Side-chain requirements for a minibinder against archaeal ribosomal protein eS24

The target is the archaeal small ribosomal subunit protein eS24: MDLIIKEKRDNPILKRKEIKYVLKFDSSRTPSREEIKELIAKHEGVDKELVIVDNNKQLTGKHEIEGYTKIYADKPSAMLYEPDYELIRNGLKQKEAK

The starting design is an 82-residue minibinder: MSQEEIFKKARKILEEKMRPELKKDIEKAKEIYDKYKEEGKKIFEEYGLEEEIAEILAEVVVENVFYDFMFEYGYDYDEEED

Backbone model:
């Protein structure tokens, strides 16, 4: 599984890095959000709790994902600037029962 | 007042304005988005933030309100195609 960083932008106003990437995999199974989160955290040398996987688009007919991920400087910043749905799908917040 | 406190206050104001408009006419989502980016920028500037910072924070708030609204309708960013 090969991670190719296409763009890395520092955003000091939001206390985060913003990463655009392509993930190439040799399996027919698409990597999960958690697998991608762990991979990026390892690649960037940060705690996975600071990694917010935003969107991933699998390219039709290819074992490639174009993705966007945000990496916050600290957890309070992630909790402040990320919407609830994003926090939920990244495992930082539980969905409330209705 | 810190940027974090300003962000929380502005988010409440924008949620209360945007959500009813989105619920009323989701087909105008682009127009609603553009309208509230400008309103949000003015709100942040009234709290004393510089124009560049106000523009960035307004975009974040408006996107967050929009995506949380859309999430309530079952949309997910993990979709393979947009």
């Amino acid at each position: 599984m090969d991670l190719i960083i296409k763009e890395k932008r520092d955003n000091p106003i939001l206390k985060r890095k913003e990463i655009k990437y392509v993930l190439k995999f040799d399996s027919s199974r698409t990597p999960s959000r958690e697998e991608i989160k762990e991979l990026i955290a390892k690649h960037e040398g940060v705690d996975k709790e600071l990694v917010i996987v935003d969107n991933n688009k699998q390219l039709t007919g290819k074992h490639e994902i174009e993705g966007y991920t945000k990496i916050y400087a600290d957890k309070p910043s992630a909790m402040l600037y990320e919407p609830d749905y994003e926090l939920i799908r990244n495992g930082l917040k539980q969905k409330e029962a209705k | 007042m810190s940027q974090e406190e300003i962000f929380k206050k502005a988010r409440k104001i924008l949620e209360e304005k945007m959500r009813p408009e989105l619920k009323k006419d989701i087909e105008k989502a682009k127009e609603i988005y553009d309208k509230y980016k400008e309103e949000g920028k003015k709100i942040f500037e009234e709290y004393g933030l510089e124009e560049e910072i106000a523009e960035i924070l307004a975009e974040v708030v408006v996107e967050n309100v929009f995506y949380d609204f859309m999430f309530e309708y079952g949309y997910d960013y993990d979709e393979e195609e947009d």

The site includes a hydrophobic patch, formed by target Ile13, Leu14, Leu80 and Tyr81, and a neighbouring stretch from Pro83 to Tyr85. Binder Phe7, Ile53, Ile56 and Val60 cover the patch, while binder Gln3, Asn64 and Asp68 form hydrogen bonds to target backbone. Binder Tyr67, Phe71 and Tyr77 gather around target Tyr85.

All structures and outcomes here are computational predictions, without experimental confirmation. Each design edits the parent sequence, meaning the best binder so far, and edits are carried forward only where stated.

1. Once leucine 57 to glutamine and asparagine 64 to threonine are introduced, the predicted interaction is undermined. In the binder's third helix, Thr64 keeps the backbone bond to target Tyr81, while Gln57 sets a polar amide against target Ile13, plausibly a poor match. The pose shifts, and binder Gln3 loses its bond to target Tyr81.

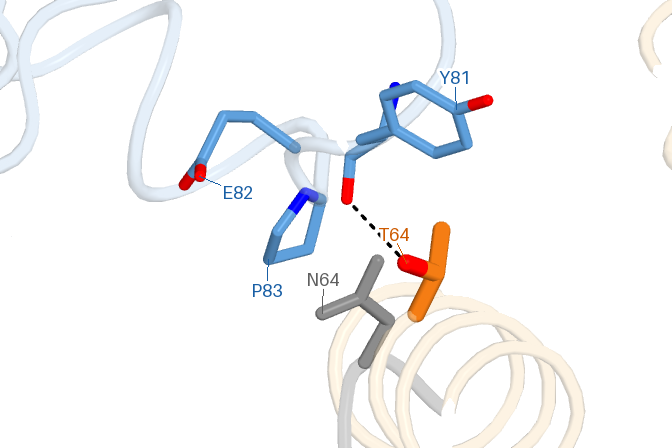
Asparagine 64 to threonine, with the old side chain gray, the new one orange and target Tyr81, Glu82 and Pro83 blue. Each close-up shows one of several predicted models, with close polar atoms joined by dashes; the text follows the consensus of the predictions, so the two can differ.

2. With leucine 57 to glutamate and asparagine 64 to aspartate, the binder is expected to grip far more loosely than the parent sequence. It cannot be placed reliably, perhaps because carboxylates suit neither the hydrophobic patch nor nearby backbone carbonyls.

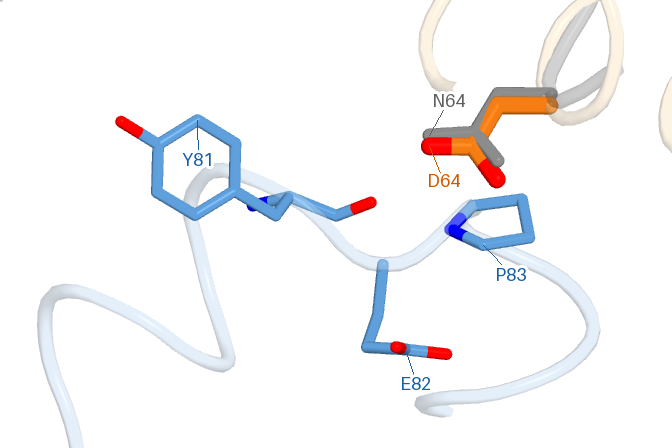
Asparagine 64 to aspartate, overlaid on the parent pose beside target Tyr81, Glu82 and Pro83.

3. Where lysine 8 to aspartate accompanies asparagine 64 to serine, predicted affinity is roughly preserved. Position 8 largely releases target Leu80, and position 64 loses its backbone bond. A new bond from binder Arg11 to the target Leu80 backbone may compensate.

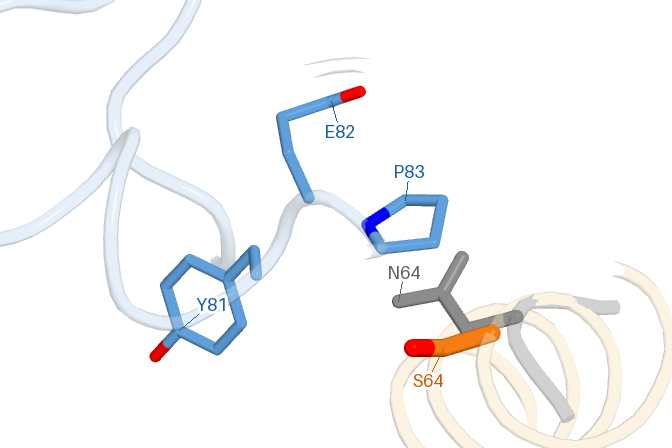
Asparagine 64 to serine beside target Tyr81, Glu82 and Pro83.

4. For the variant with phenylalanine 7 to methionine and aspartate 68 to glutamate, computed affinity declines. In a shifted pose, Met7 keeps target Tyr81 but loses Leu80, and the longer Glu68 retains only the backbone bond to target Asp84. Either loss could be responsible.

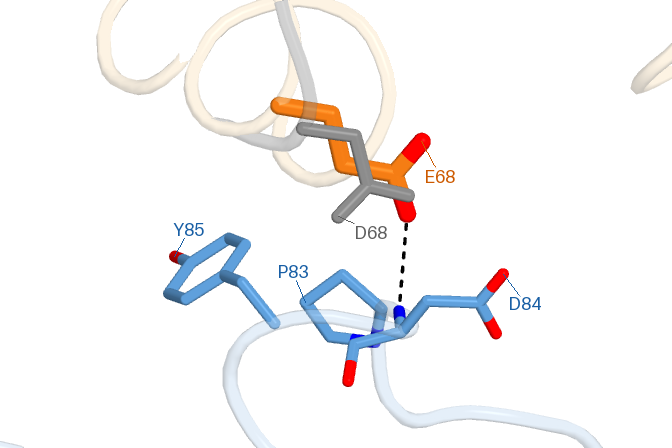
Aspartate 68 to glutamate beside target Pro83, Asp84 and Tyr85.

5. Once leucine 57 to phenylalanine, aspartate 78 to asparagine and glutamate 80 to serine are introduced, the modelled interaction is essentially preserved. Phe57 rests against target Ile13, Leu14 and Tyr81, which leucine only grazes. This may offset losing the salt bridge from position 78 to target Arg33 and, as the pose moves, binder Gln3's hydrogen bonds.

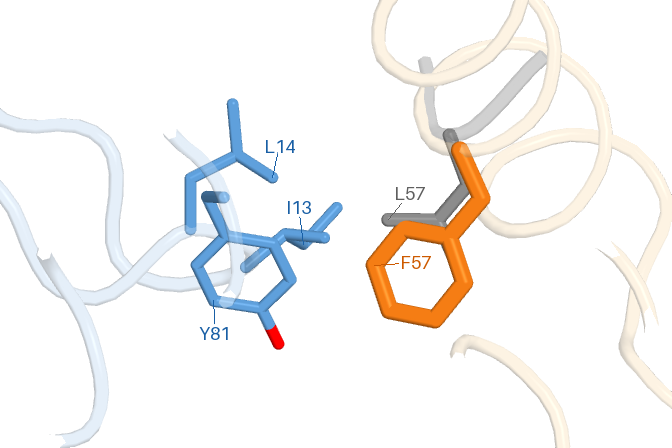
Leucine 57 to phenylalanine beside target Ile13, Leu14 and Tyr81.

6. With glutamine 3 to aspartate, asparagine 64 to tyrosine and tyrosine 77 to phenylalanine, the predicted grip loosens. Asp3 disengages, Tyr64 exchanges a backbone bond for contact with target Glu82, and Phe77 loses target Arg89. The missing hydrogen bonds are a plausible cause.

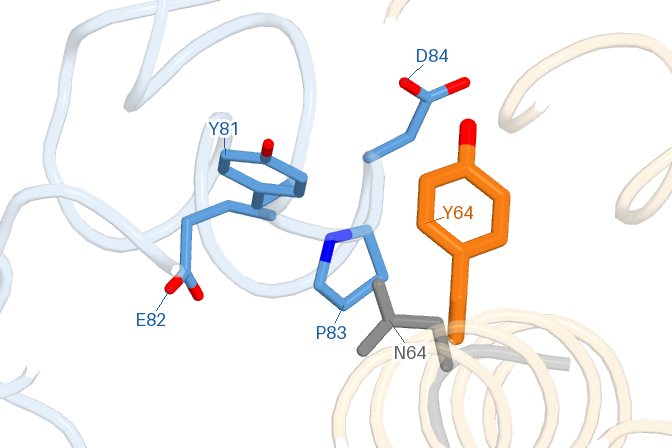
Asparagine 64 to tyrosine beside target Tyr81 through Asp84.

7. Where phenylalanine 7 to leucine, leucine 57 to isoleucine and tyrosine 77 to arginine are combined, predicted affinity falls sharply. No dependable pose emerges to explain this, although the edits remove two interface rings and could bring positive charge near target Arg89.

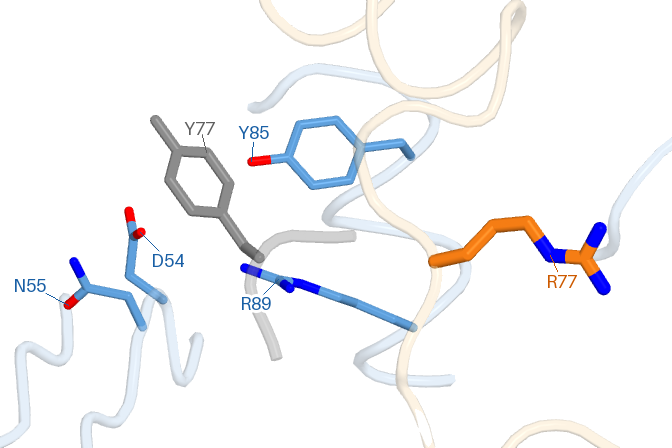
Tyrosine 77 to arginine, overlaid on the parent pose beside target Tyr85 and Arg89.

8. For glutamine 3 to leucine with aspartate 68 to arginine, modelled affinity declines. Leucine's side chain cannot reproduce the hydrogen bonds to target Ile13 and Tyr81. Arginine, a long hydrogen-bond donor, loses the backbone bonds that aspartate presumably accepts from target Asp84 and Tyr85.

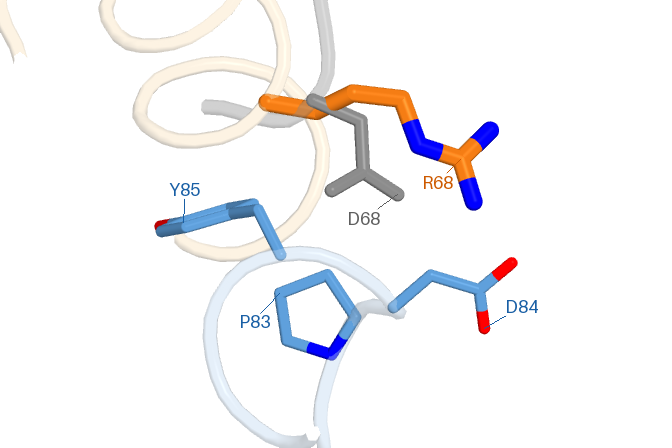
Aspartate 68 to arginine beside target Pro83, Asp84 and Tyr85.

9. Once glutamine 3 to tryptophan and glutamate 80 to serine are introduced, the predicted interaction weakens. Trp3 leans on target Ile13 without glutamine's hydrogen bonds, and its bulk may fit poorly there. Ser80, in the binder's tail, only brushes target Asn56.

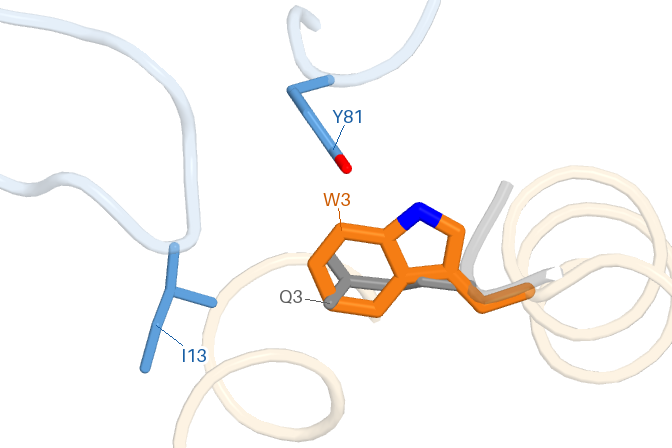
Glutamine 3 to tryptophan beside target Ile13 and Tyr81.

10. With phenylalanine 7 to alanine, leucine 57 to phenylalanine and glutamate 79 to serine, the binder is expected to grip far more loosely, and its placement is uncertain. Because design 5 tolerates Phe57, suspicion falls on losing the ring over target Leu80 and Tyr81, though that edit is not isolated.

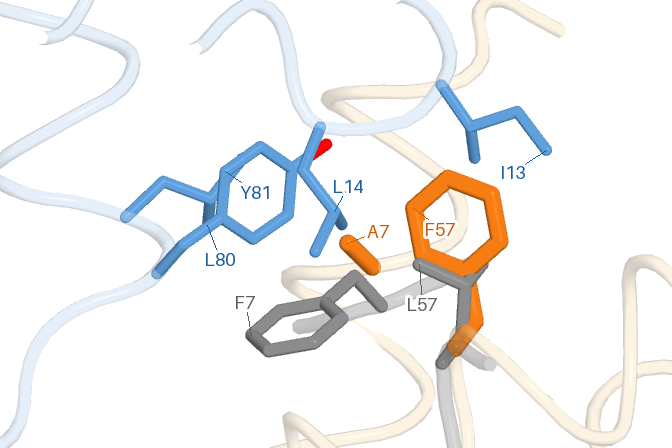
Leucine 57 to phenylalanine and phenylalanine 7 to alanine, with target Ile13, Leu14, Leu80 and Tyr81.

11. Where aspartate 68 to asparagine accompanies glutamate 81 to histidine, predicted affinity climbs, and both edits enter the parent sequence. Neutral Asn68 loses the bond to target Tyr85 but keeps that to the Asp84 backbone, probably relieving repulsion between two aspartates. His81 grazes target Asn55 and Asn56. Binder Arg11 gains a bond to the target Leu80 backbone, while binder Tyr67 and Phe71 reach target Pro83 and Ile88, respectively. Neither edit can be credited alone.

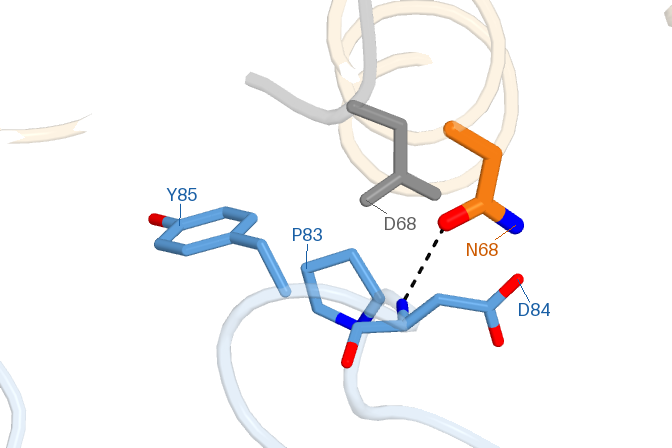
Aspartate 68 to asparagine beside target Pro83, Asp84 and Tyr85.

12. For arginine 11 to tryptophan with tyrosine 77 to lysine, computed affinity declines steeply. Trp11 forfeits the backbone bond to target Leu80. Lys77 bonds to target Tyr85 but sits near Arg89, where like charges probably repel.

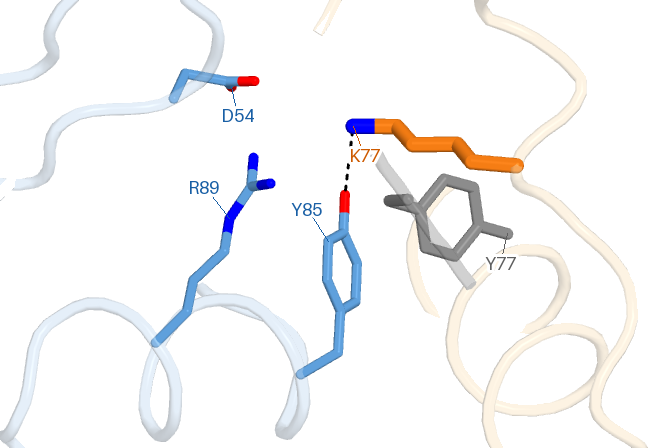
Tyrosine 77 to lysine beside target Tyr85 and Arg89, with the parent overlaid on the new pose.

13. Once phenylalanine 7 to leucine and histidine 81 to tryptophan are introduced, the modelled interaction is severely undermined. Trp81 gains target Ser32, Ile36 and Asn56, but binder positions 7 and 8 lose target Leu80, and 67 and 68 lose target Pro83. Extra tail contacts apparently cannot replace central packing.

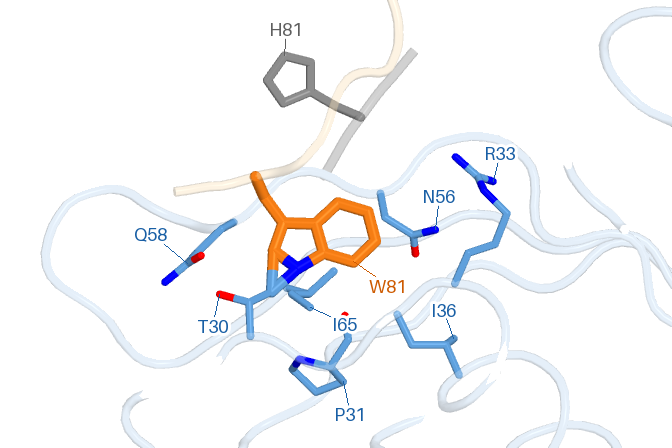
Histidine 81 to tryptophan near target Ile36 and Asn56, with the parent overlaid on the new pose.

14. With leucine 57 to tryptophan and glutamate 79 to tyrosine, the predicted grip is much looser. Trp57 engages only target Ile13 and may be too large for the patch. Tyr79 abandons the salt bridge to target Arg33, which Glu79 supplies in the current parent sequence.

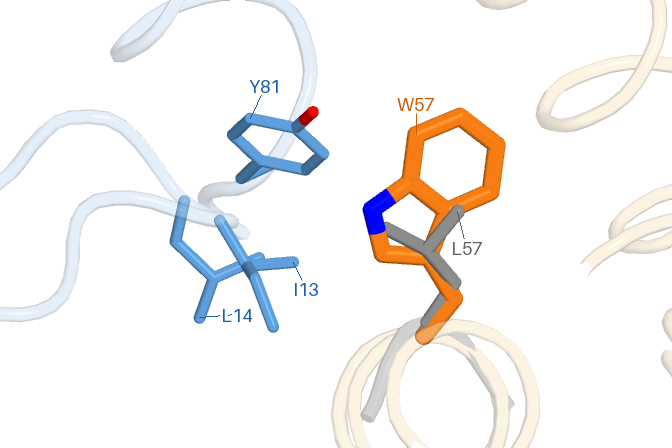
Leucine 57 to tryptophan beside target Ile13, Leu14 and Tyr81.

15. Where asparagine 64 to histidine, phenylalanine 71 to tyrosine and glutamate 79 to proline are combined, predicted affinity slips. His64 bonds to the backbone of target Leu80 instead of Tyr81, and binder Arg11 loses its bond. Tyr71 relinquishes target Lys95 and Pro79 removes the salt bridge, so the cost may be shared.

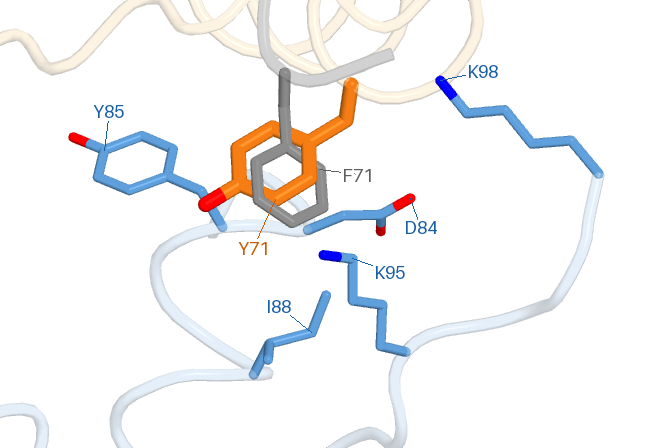
Phenylalanine 71 to tyrosine beside target Tyr85, Ile88 and Lys95.

16. For leucine 57 to alanine, tyrosine 77 to phenylalanine and aspartate 78 to tyrosine, computed affinity declines greatly. Contacts at the two loop positions are unchanged, but Ala57 leaves the target and binder Ile56 loses target Ile13. Thinner coverage of the patch may be the cause.

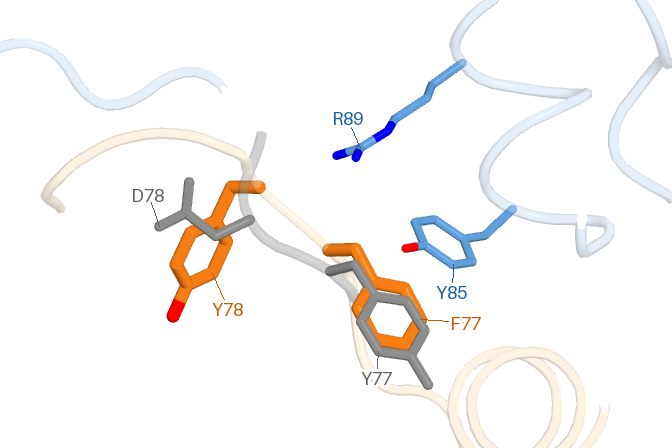
Aspartate 78 to tyrosine and tyrosine 77 to phenylalanine beside target Tyr85 and Arg89.

17. Once methionine 1 to glutamine, glutamine 3 to proline and isoleucine 53 to asparagine are introduced, the predicted interaction is strengthened, and all three enter the parent sequence. Pro3 trades hydrogen bonds for packing against target Ile13, Asn53 maintains contact with that residue, and Gln1 stays free. These contacts do not explain the gain, although proline often suits a helix's first turn.

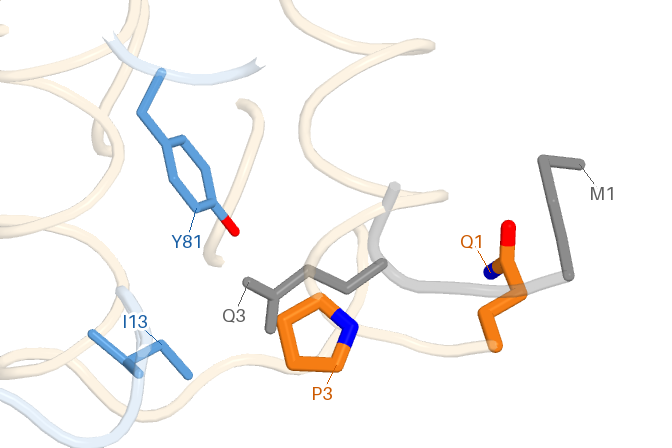
Glutamine 3 to proline and methionine 1 to glutamine, with target Ile13 and Tyr81.

18. With asparagine 64 to proline and phenylalanine 71 to glutamine, the binder is expected to grip far more loosely. Proline removes the parent's backbone bonds to target Leu80 and Tyr81 and may distort the third helix. Gln71 gives up the ring's packing against target Tyr85 and Ile88 and scarcely reaches Lys95.

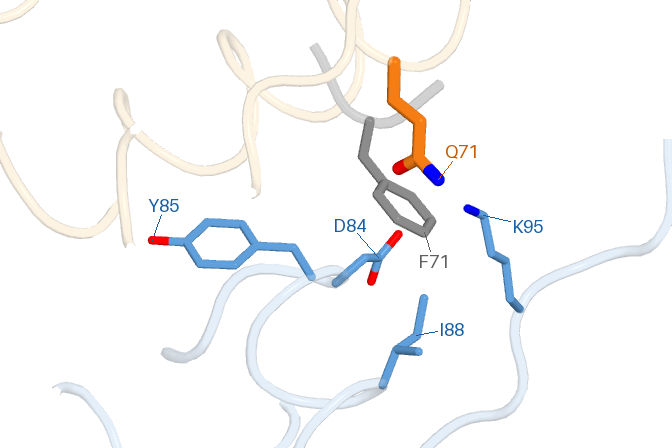
Phenylalanine 71 to glutamine beside target Tyr85, Ile88 and Lys95.

19. Where leucine 49 to tyrosine, asparagine 64 to histidine and aspartate 82 to glutamine are combined, modelled affinity slips. Neither Tyr49 nor Gln82 holds the target. His64 bonds to the backbone of target Glu82 instead of Leu80 and Tyr81, and binder Pro3 and Ile56 lose target Ile13, suggesting poorer seating.

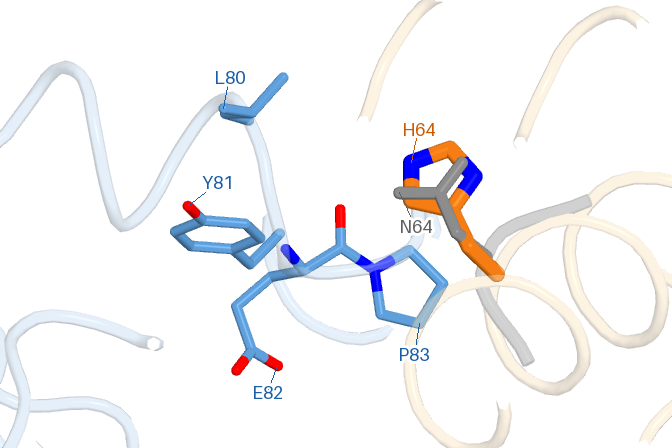
Asparagine 64 to histidine beside target Leu80 through Pro83.

Design 17 is the best overall, with a confidently modelled interface and far better predicted binding than the start: QSPEEIFKKARKILEEKMRPELKKDIEKAKEIYDKYKEEGKKIFEEYGLEEENAEILAEVVVENVFYNFMFEYGYDYDEEHD

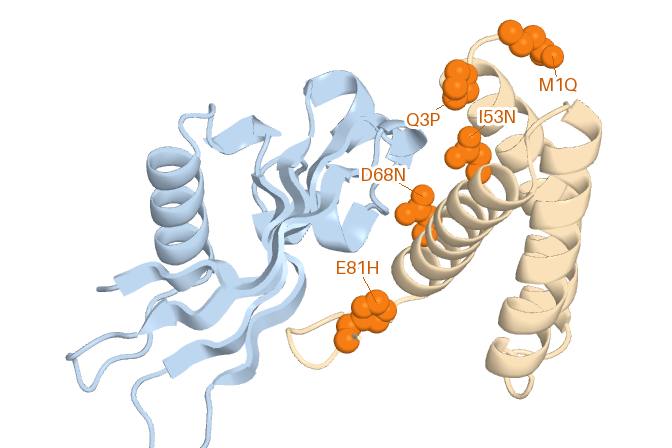
The final complex, with the target pale blue, the binder pale orange and side chains differing from the start as orange spheres.

The predictions favor hydrophobic coverage of target Ile13, Leu14, Leu80 and Tyr81 by binder Phe7, Ile56, Val60 and leucine or perhaps phenylalanine at 57. They also favor aromatic rings at binder 67, 71 and 77 around target Tyr85. Compact polar side chains suit the target backbone between these regions, with asparagine at binder 64 and 68, although serine at 64 is tolerated in one combination. Binder Arg11 adds a backbone bond, binder Glu4 and Glu79 pair with target Lys15 and Arg33, and Pro3 shows that position 3 need not form hydrogen bonds.

Since edits always come in groups, the cautions are inferences. The predictions disfavor replacing binder Phe7, placing alanine, tryptophan or polar residues at 57, rings or negative charge at 64, long charged side chains at 68, or positive charge at 77.